Biochemist: An arginine on a strand of the target, 50S ribosomal protein L9 from Anaerolineae, sits among several acidic side chains of our 78-residue minibinder.

The target sequence, possibly just one domain, is: MRGIRVTKESRKIDVVLVAARYTSKGDRVRVAKGYVRRGPIWGDLMLLPRKDLVERLKSGERIVVGEHAEVPGSFHTVAKVRLDEGRGGEKLVADGKDGVGDELGLPLY

The starting binder is: SRRVLRVIEEAYEDVVDMAESRYMSEEAMRRDEEMFRELVMQYLEDEGLAGRPPTEEEREYYERLRRRLLRRMRRLLQ

Structure prediction before any mutation:
Amino acid sequence: MRGIRVTKESRKIDVVLVAARYTSKGDRVRVAKGYVRRGPIWGDLMLLPRKDLVERLKSGERIVVGEHAEVPGSFHTVAKVRLDEGRGGEKLVADGKDGVGDELGLPLY
Amino acid sequence: SRRVLRVIEEAYEDVVDMAESRYMSEEAMRRDEEMFRELVMQYLEDEGLAGRPPTEEEREYYERLRRRLLRRMRRLLQ
Repeated sequence: MRGIRVTKESRKIDVVLVAARYTSKGDRVRVAKGYVRRGPIWGDLMLLPRKDLVERLKSGERIVVGEHAEVPGSFHTVAKVRLDEGRGGEKLVADGKDGVGDELGLPLY
Repeated sequence: SRRVLRVIEEAYEDVVDMAESRYMSEEAMRRDEEMFRELVMQYLEDEGLAGRPPTEEEREYYERLRRRLLRRMRRLLQ
């Protein structure tokens, strides 16, 4: 089955994250759920382990936290995700968030 | 160790949750099986347990859950 078509405003986004799980301590992302863009279509929902997210960001991929909009393939972008330098190395942070460790502000699963 | 077994189970549950929340295909089955392995490796790193050879019990538990995952996914496949 082909994925859902990417909207015009979403062409600048490579990955949309819609949920995440953290370690029990809450300081690191364990895994996120999201969609990866394949040209004009979104791939199917998939798991994105922390390591994969870090590698994608380092390669220049644009990752956002988003939520489904009314139109299939459209997302309300909540924030961009970036790598910040932390005490224990790199941390995954959504724009507008700050914390000791990873902080995406996504719904927990 | 019991921590390693819990990690394996945690990774299994994450992959099962994903498998049951989307349309299953042969390609998705192969990806989910690989994801199970990848999550086990990452979660062991998170717990500071990476780099140790697994015990026989740990290998057997991993294989048991891997086979269980495959069986569950086959039931989801039309």

How do they meet?

Structural biologist: All the structures are computed, and each verdict on binding reflects a predicted score for the interface rather than a measurement. That arginine, Arg30, forms salt bridges with the binder's Glu10, Asp46 and Glu47, and the binder's Tyr43 rests against it. Nearby, the binder's Met18, Met35 and Leu39 cover the target's stretch from Leu45 to Pro49.

Biochemist: What does D46E, in the binder's second helix, do?

Structural biologist: It is expected to reduce affinity. Asp46 pairs with the target's Arg28 and Arg30, whereas glutamate keeps only Arg30. The longer side chain seems to place its charge less well here.

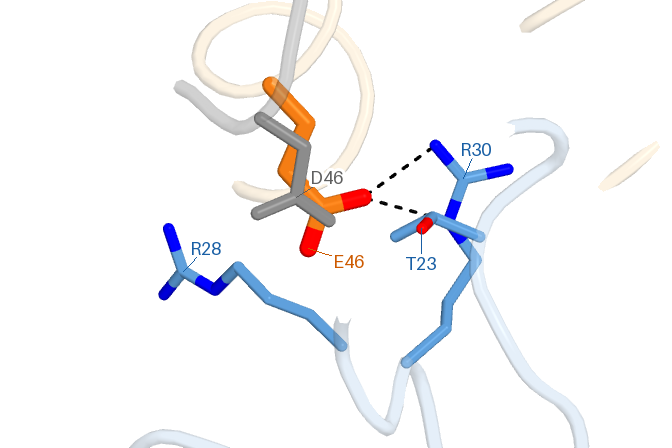
D46E near target Thr23, Arg28 and Arg30, with the old side chain gray, the new one orange and target residues blue. Throughout, dashed lines are the polar contacts of just the one model drawn; the text goes by what most predictions agree on, which may be fewer bonds.

Biochemist: And Y43R, in the same helix?

Structural biologist: Predicted binding is much weaker. The arginine still lies against the target's Arg30, but replaces a neutral ring with a like charge, which probably repels it.

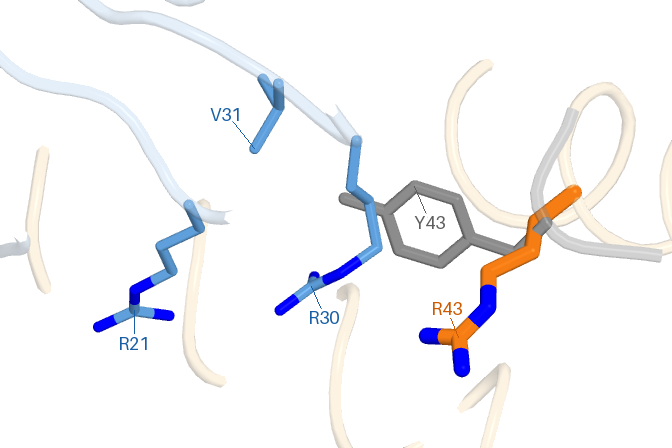
Y43R beside target Arg21, Arg30 and Val31.

Biochemist: How about E10D/R22K/M35Q/Q42E?

Structural biologist: That candidate is far inferior by the score. Asp10 loses the salt bridge to the target's Arg21, Lys22 the hydrogen bond to its Leu45 backbone, and Gln35 the packing on its Pro49. Glu42 gives up glutamine's hydrogen bonds to the target backbone at Arg30, Arg50 and Lys51. Any of these could contribute.

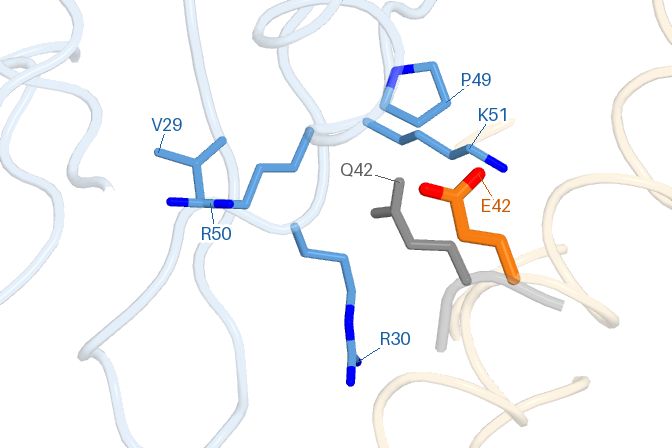
Q42E near target Arg30, Pro49, Arg50 and Lys51.

Biochemist: What about D14E/V15I/R31E/R68M?

Structural biologist: It is expected to be a much weaker binder, and no reliable arrangement of the complex emerges. Of the replaced residues, only Asp14 had a firm contact, a salt bridge to the target's Arg21, but the cause remains open.

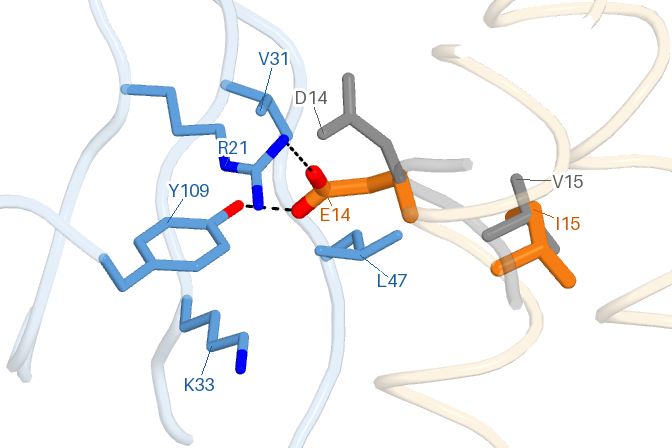
D14E and V15I with target Arg21, Lys33 and Leu47.

Biochemist: Take S21L, in the first helix.

Structural biologist: This mutation is expected to enhance affinity, and the candidate becomes the best design so far. The contacts don't explain why. Serine grazed the target's Lys33 and Leu45, leucine only grazes Lys33, and the binder's Asp17 and Arg22 lose polar links to those residues.

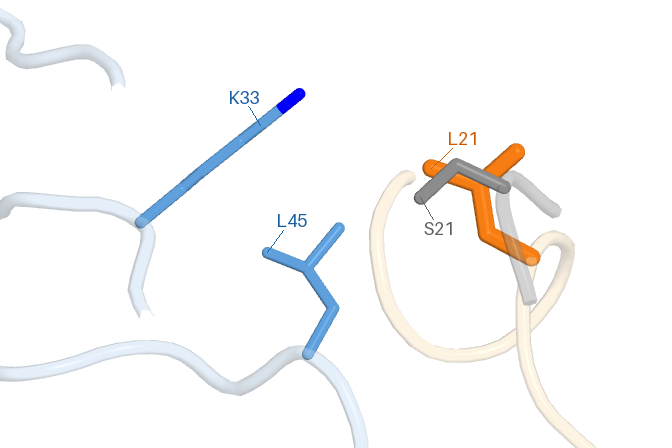
S21L beside target Lys33 and Leu45.

Biochemist: With Leu21 in place, what does Y43F do?

Structural biologist: Predicted binding is weaker. Both rings lie against the target's Arg30, so the hydroxyl appears to matter, though no lost contact shows how.

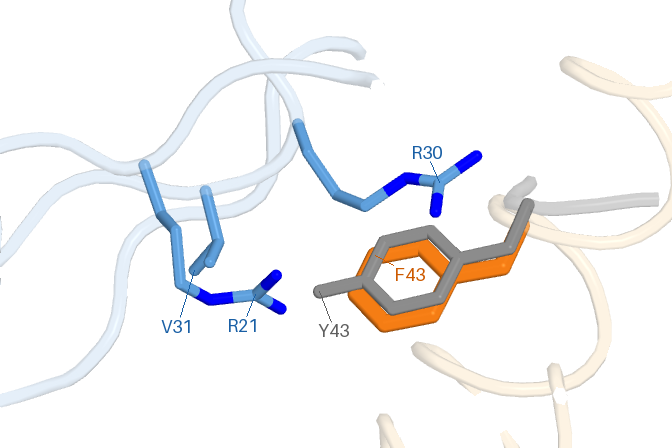
Y43F beside target Arg21, Arg30 and Val31.

Biochemist: And D14E/M41R/E45R/D46E?

Structural biologist: It scores as far inferior to the best design so far. Glu14 preserves the salt bridge to the target's Arg21, and binder positions 41 and 45 make no lasting contact before or after. Glu46 loses the target's Arg28, which makes it a suspect.

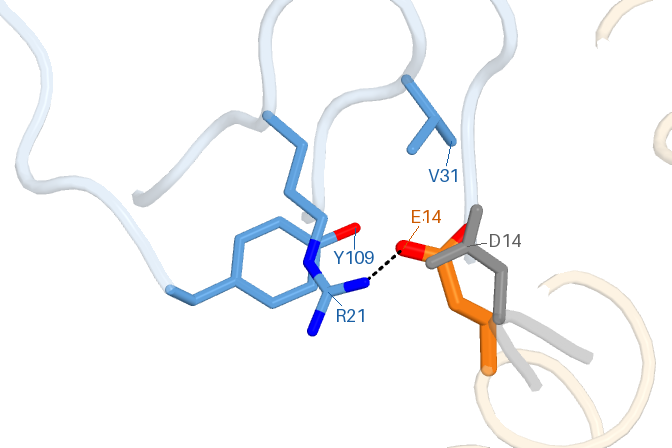
D14E near target Arg21, Val31 and Tyr109.

Biochemist: What about D46E alone on the Leu21 design?

Structural biologist: It is expected to reduce affinity sharply. The target's Arg28 again loses its partner, and the binder's Gln42 comes away from target Arg50. This mutation could account for much of the previous result.

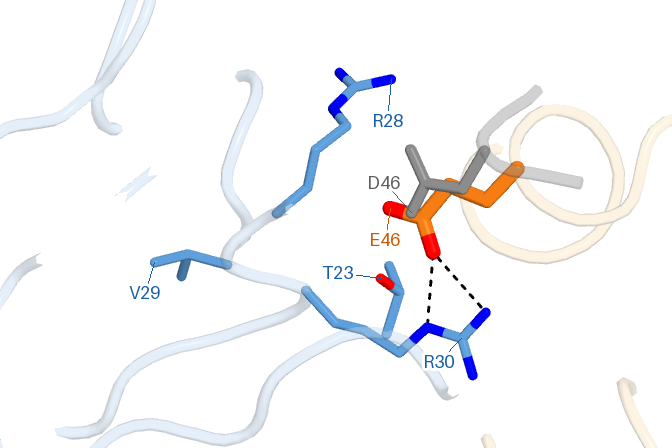
D46E near target Thr23, Arg28 and Arg30.

Biochemist: How does D17N/Y23F fare?

Structural biologist: It is superior by the score, and both mutations are carried forward. Position 17 in the first helix has no stable contact either way. In the binder's loop, Phe23 brushes the target's Arg2, while elsewhere the binder's Glu45 gains a salt bridge to target Lys51. Neither mutation can be credited separately.

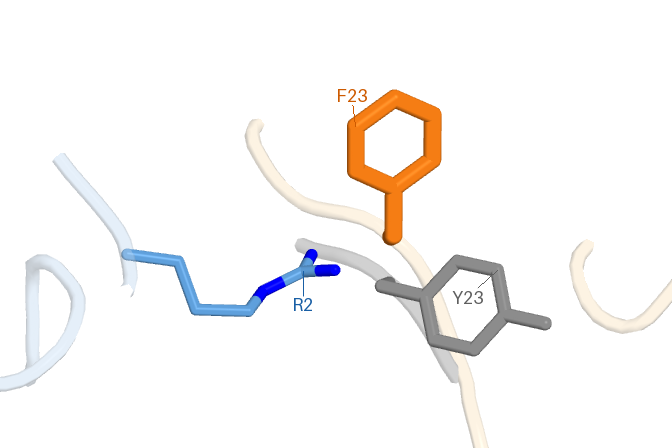
Y23F beside target Arg2.

Biochemist: Then M35Q, in the second helix?

Structural biologist: That is expected to be a weaker binder. Methionine spans the target's Leu47 and Pro49, but the more polar glutamine touches only Leu47, and the new bridge to Lys51 disappears. Leaving the proline less covered may be costly in this setting.

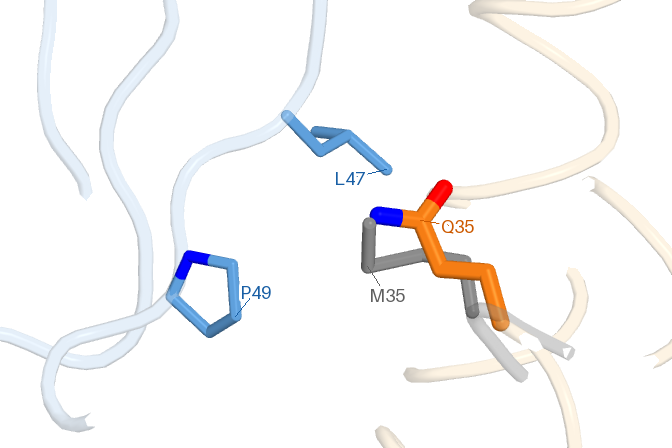
M35Q beside target Leu47 and Pro49.

Biochemist: What happens with D14I/M35I/Y43A/E47Q?

Structural biologist: Predicted binding is much weaker. Ile35 preserves methionine's contacts, but Ile14 trades a salt bridge to the target's Arg21 for nonpolar packing. Ala43 hardly reaches target Arg30, and Gln47 lets go of it. Stripping partners from these arginines is a plausible cause.

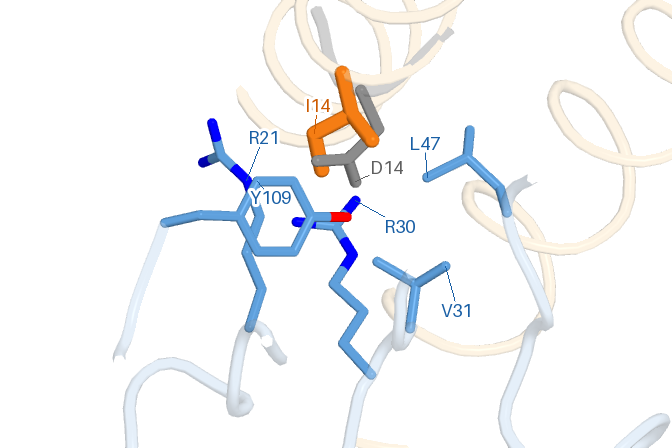
D14I among target Arg21, Arg30 and Leu47.

Biochemist: And F23E/E47W?

Structural biologist: The pair is expected to reduce affinity greatly. It removes the ring near the target's Arg2 and an acid paired with its Arg30. The complex is too uncertain to say what the replacements touch.

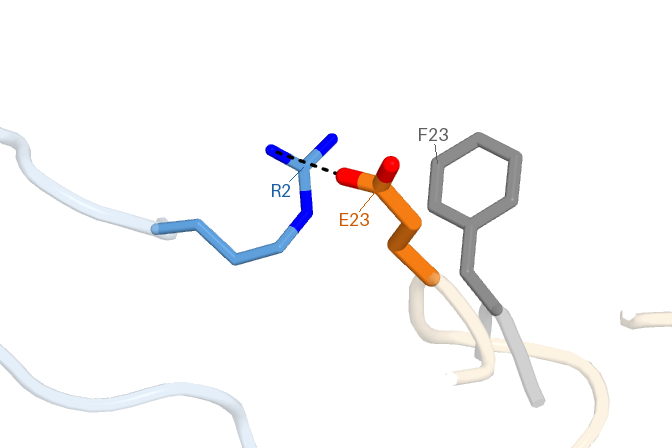
F23E near target Arg2.

Biochemist: What of L39F/Q42Y/D46Q/E47Y, all in the second helix?

Structural biologist: This candidate is far inferior by the score, with no dependable binding position. Acids facing the target's Arg30 are gone, and bulky rings replace the residues near its Pro49 and Arg50. Lost charge or crowding could be responsible.

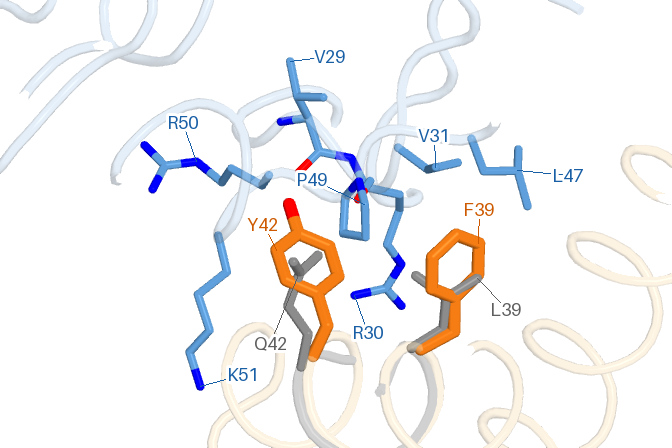
Q42Y and L39F laid onto the earlier design's pose, near target Arg30, Pro49 and Arg50.

Biochemist: And D14F/V15I/M18Y/D46L?

Structural biologist: It is expected to be a far weaker binder, and its placement is also unresolved. It removes acids serving the target's Arg21, Arg28 and Arg30, and puts a rigid ring where flexible Met18 fitted against target Leu45, Met46 and Leu47. Their effects can't be separated.

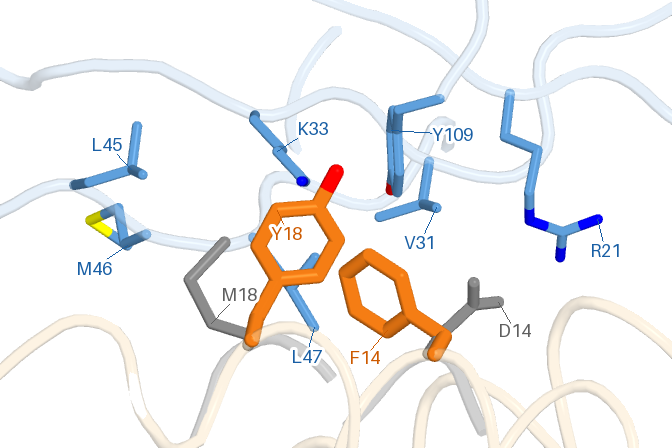
M18Y and D14F laid onto the earlier design's pose, near target Arg21, Leu45, Met46 and Leu47.

Biochemist: How about L21E/M35Q/Q42L/D46E?

Structural biologist: Predicted binding is stronger, making this the best design so far. Where leucine only grazed the target's Lys33, Glu21 forms a salt bridge, and it also rests on target Leu45. Leu42 exchanges backbone hydrogen bonds for packing on the target's Pro49, which Gln35 vacates. The binder's Asn17 and Asp14 gain hydrogen bonds to target Lys33 and Tyr109, respectively.

Glu46 still misses the target's Arg28. Since M35Q and D46E each scored worse alone, the new charge pair and the leucine on the proline may compensate, although neither is isolated.

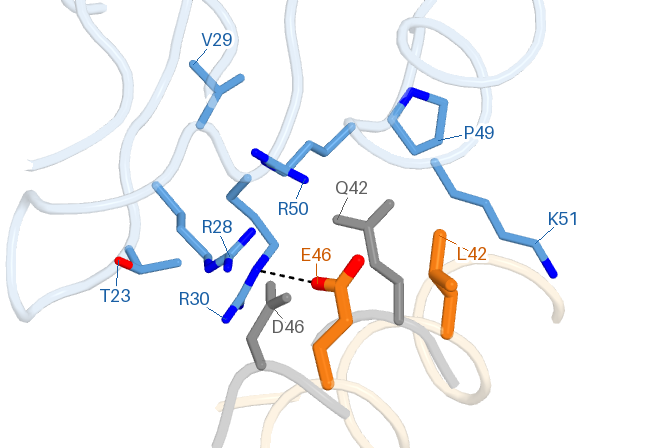
Q42L and D46E near target Arg28, Arg30 and Pro49.

Biochemist: What does Y43R do in this setting?

Structural biologist: It is expected to reduce affinity. Positive charge again sits beside the target's Arg30. The binder's Asp14 picks up that arginine but loses target Tyr109, and Glu10 loses its bridge to target Arg21.

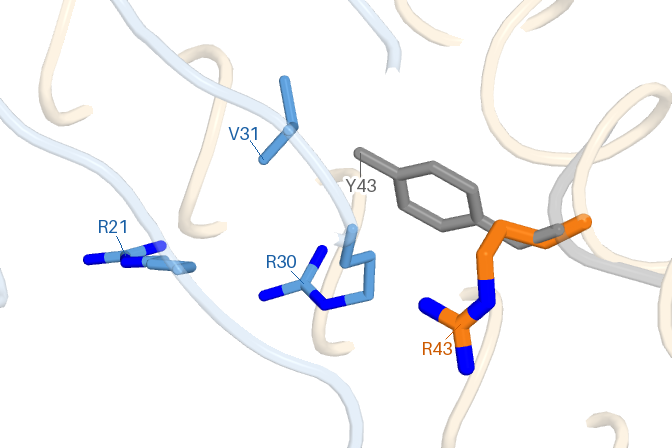
Y43R near target Arg21, Arg30 and Val31.

Biochemist: And E10D/M18L/F23Y/E47K?

Structural biologist: The score rates it inferior. Leu18 keeps methionine's packing partners, but the shorter Asp10 misses the target's Arg21, and Tyr23 lacks the backbone hydrogen bond that Phe23 now makes to target Asp44. Lys47 abandons target Arg30, as does the neighboring Glu46. The disrupted charge pairing is a likely contributor.

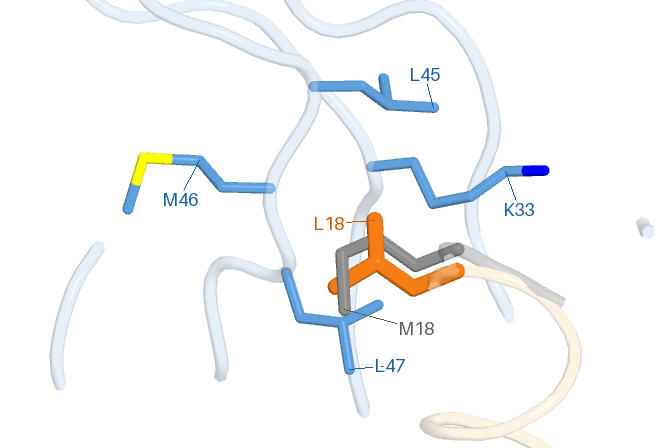
M18L beside target Leu45, Met46 and Leu47.

Biochemist: What about E47I?

Structural biologist: It is expected to be a weaker binder. Glutamate's salt bridge to the target's Arg30 goes, and isoleucine finds no lasting contact instead. As a lone mutation, it suggests that the acid itself is useful.

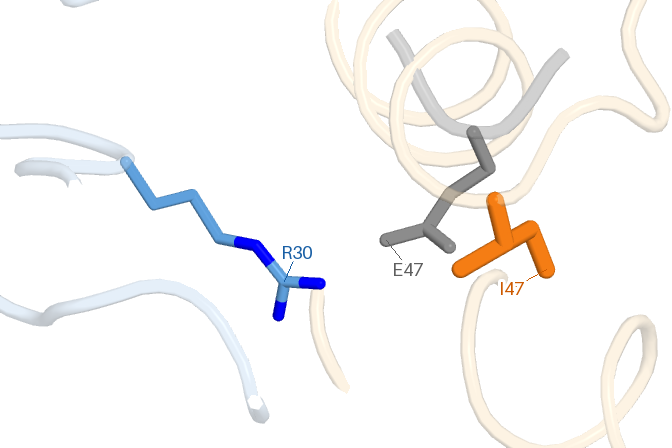
E47I beside target Arg30.

Biochemist: Which design comes out best overall?

Structural biologist: The one carrying D17N/S21E/Y23F/M35Q/Q42L/D46E relative to the start. Its predicted binding is far stronger than the starting design's, and its interface is modelled with confidence.

Its sequence is: SRRVLRVIEEAYEDVVNMAEERFMSEEAMRRDEEQFRELVMLYLEEEGLAGRPPTEEEREYYERLRRRLLRRMRRLLQ

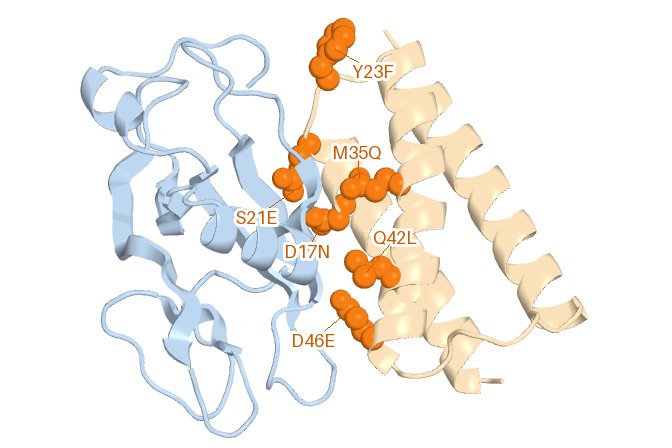
The final complex, with the target pale blue, the binder pale orange and side chains that differ from the start as orange spheres.

Biochemist: So what does this target want from a binder?

Structural biologist: The predictions favor acids facing its basic residues: binder Glu10 and Asp14 for the target's Arg21, and Glu10, Glu47 and an acid at 46 for its Arg30, with binder Tyr43 alongside. Aspartate at 46 also reaches the target's Arg28 and wins the direct comparisons, even though the best design has glutamate.

They also favor nonpolar cover for the target's Leu45 to Pro49, supplied by binder Met18, Leu39 and either Met35 or Leu42. Binder Asn17 and Glu21 at the target's Lys33, and Phe23 at its Arg2, belong to the best design, though each arrived with other mutations.

The models argue against arginine or phenylalanine at binder position 43, against losing the acid at 47, and against glutamine at 35 on its own. Combinations that swap interface acids for bulky, uncharged side chains are predicted to fare especially poorly.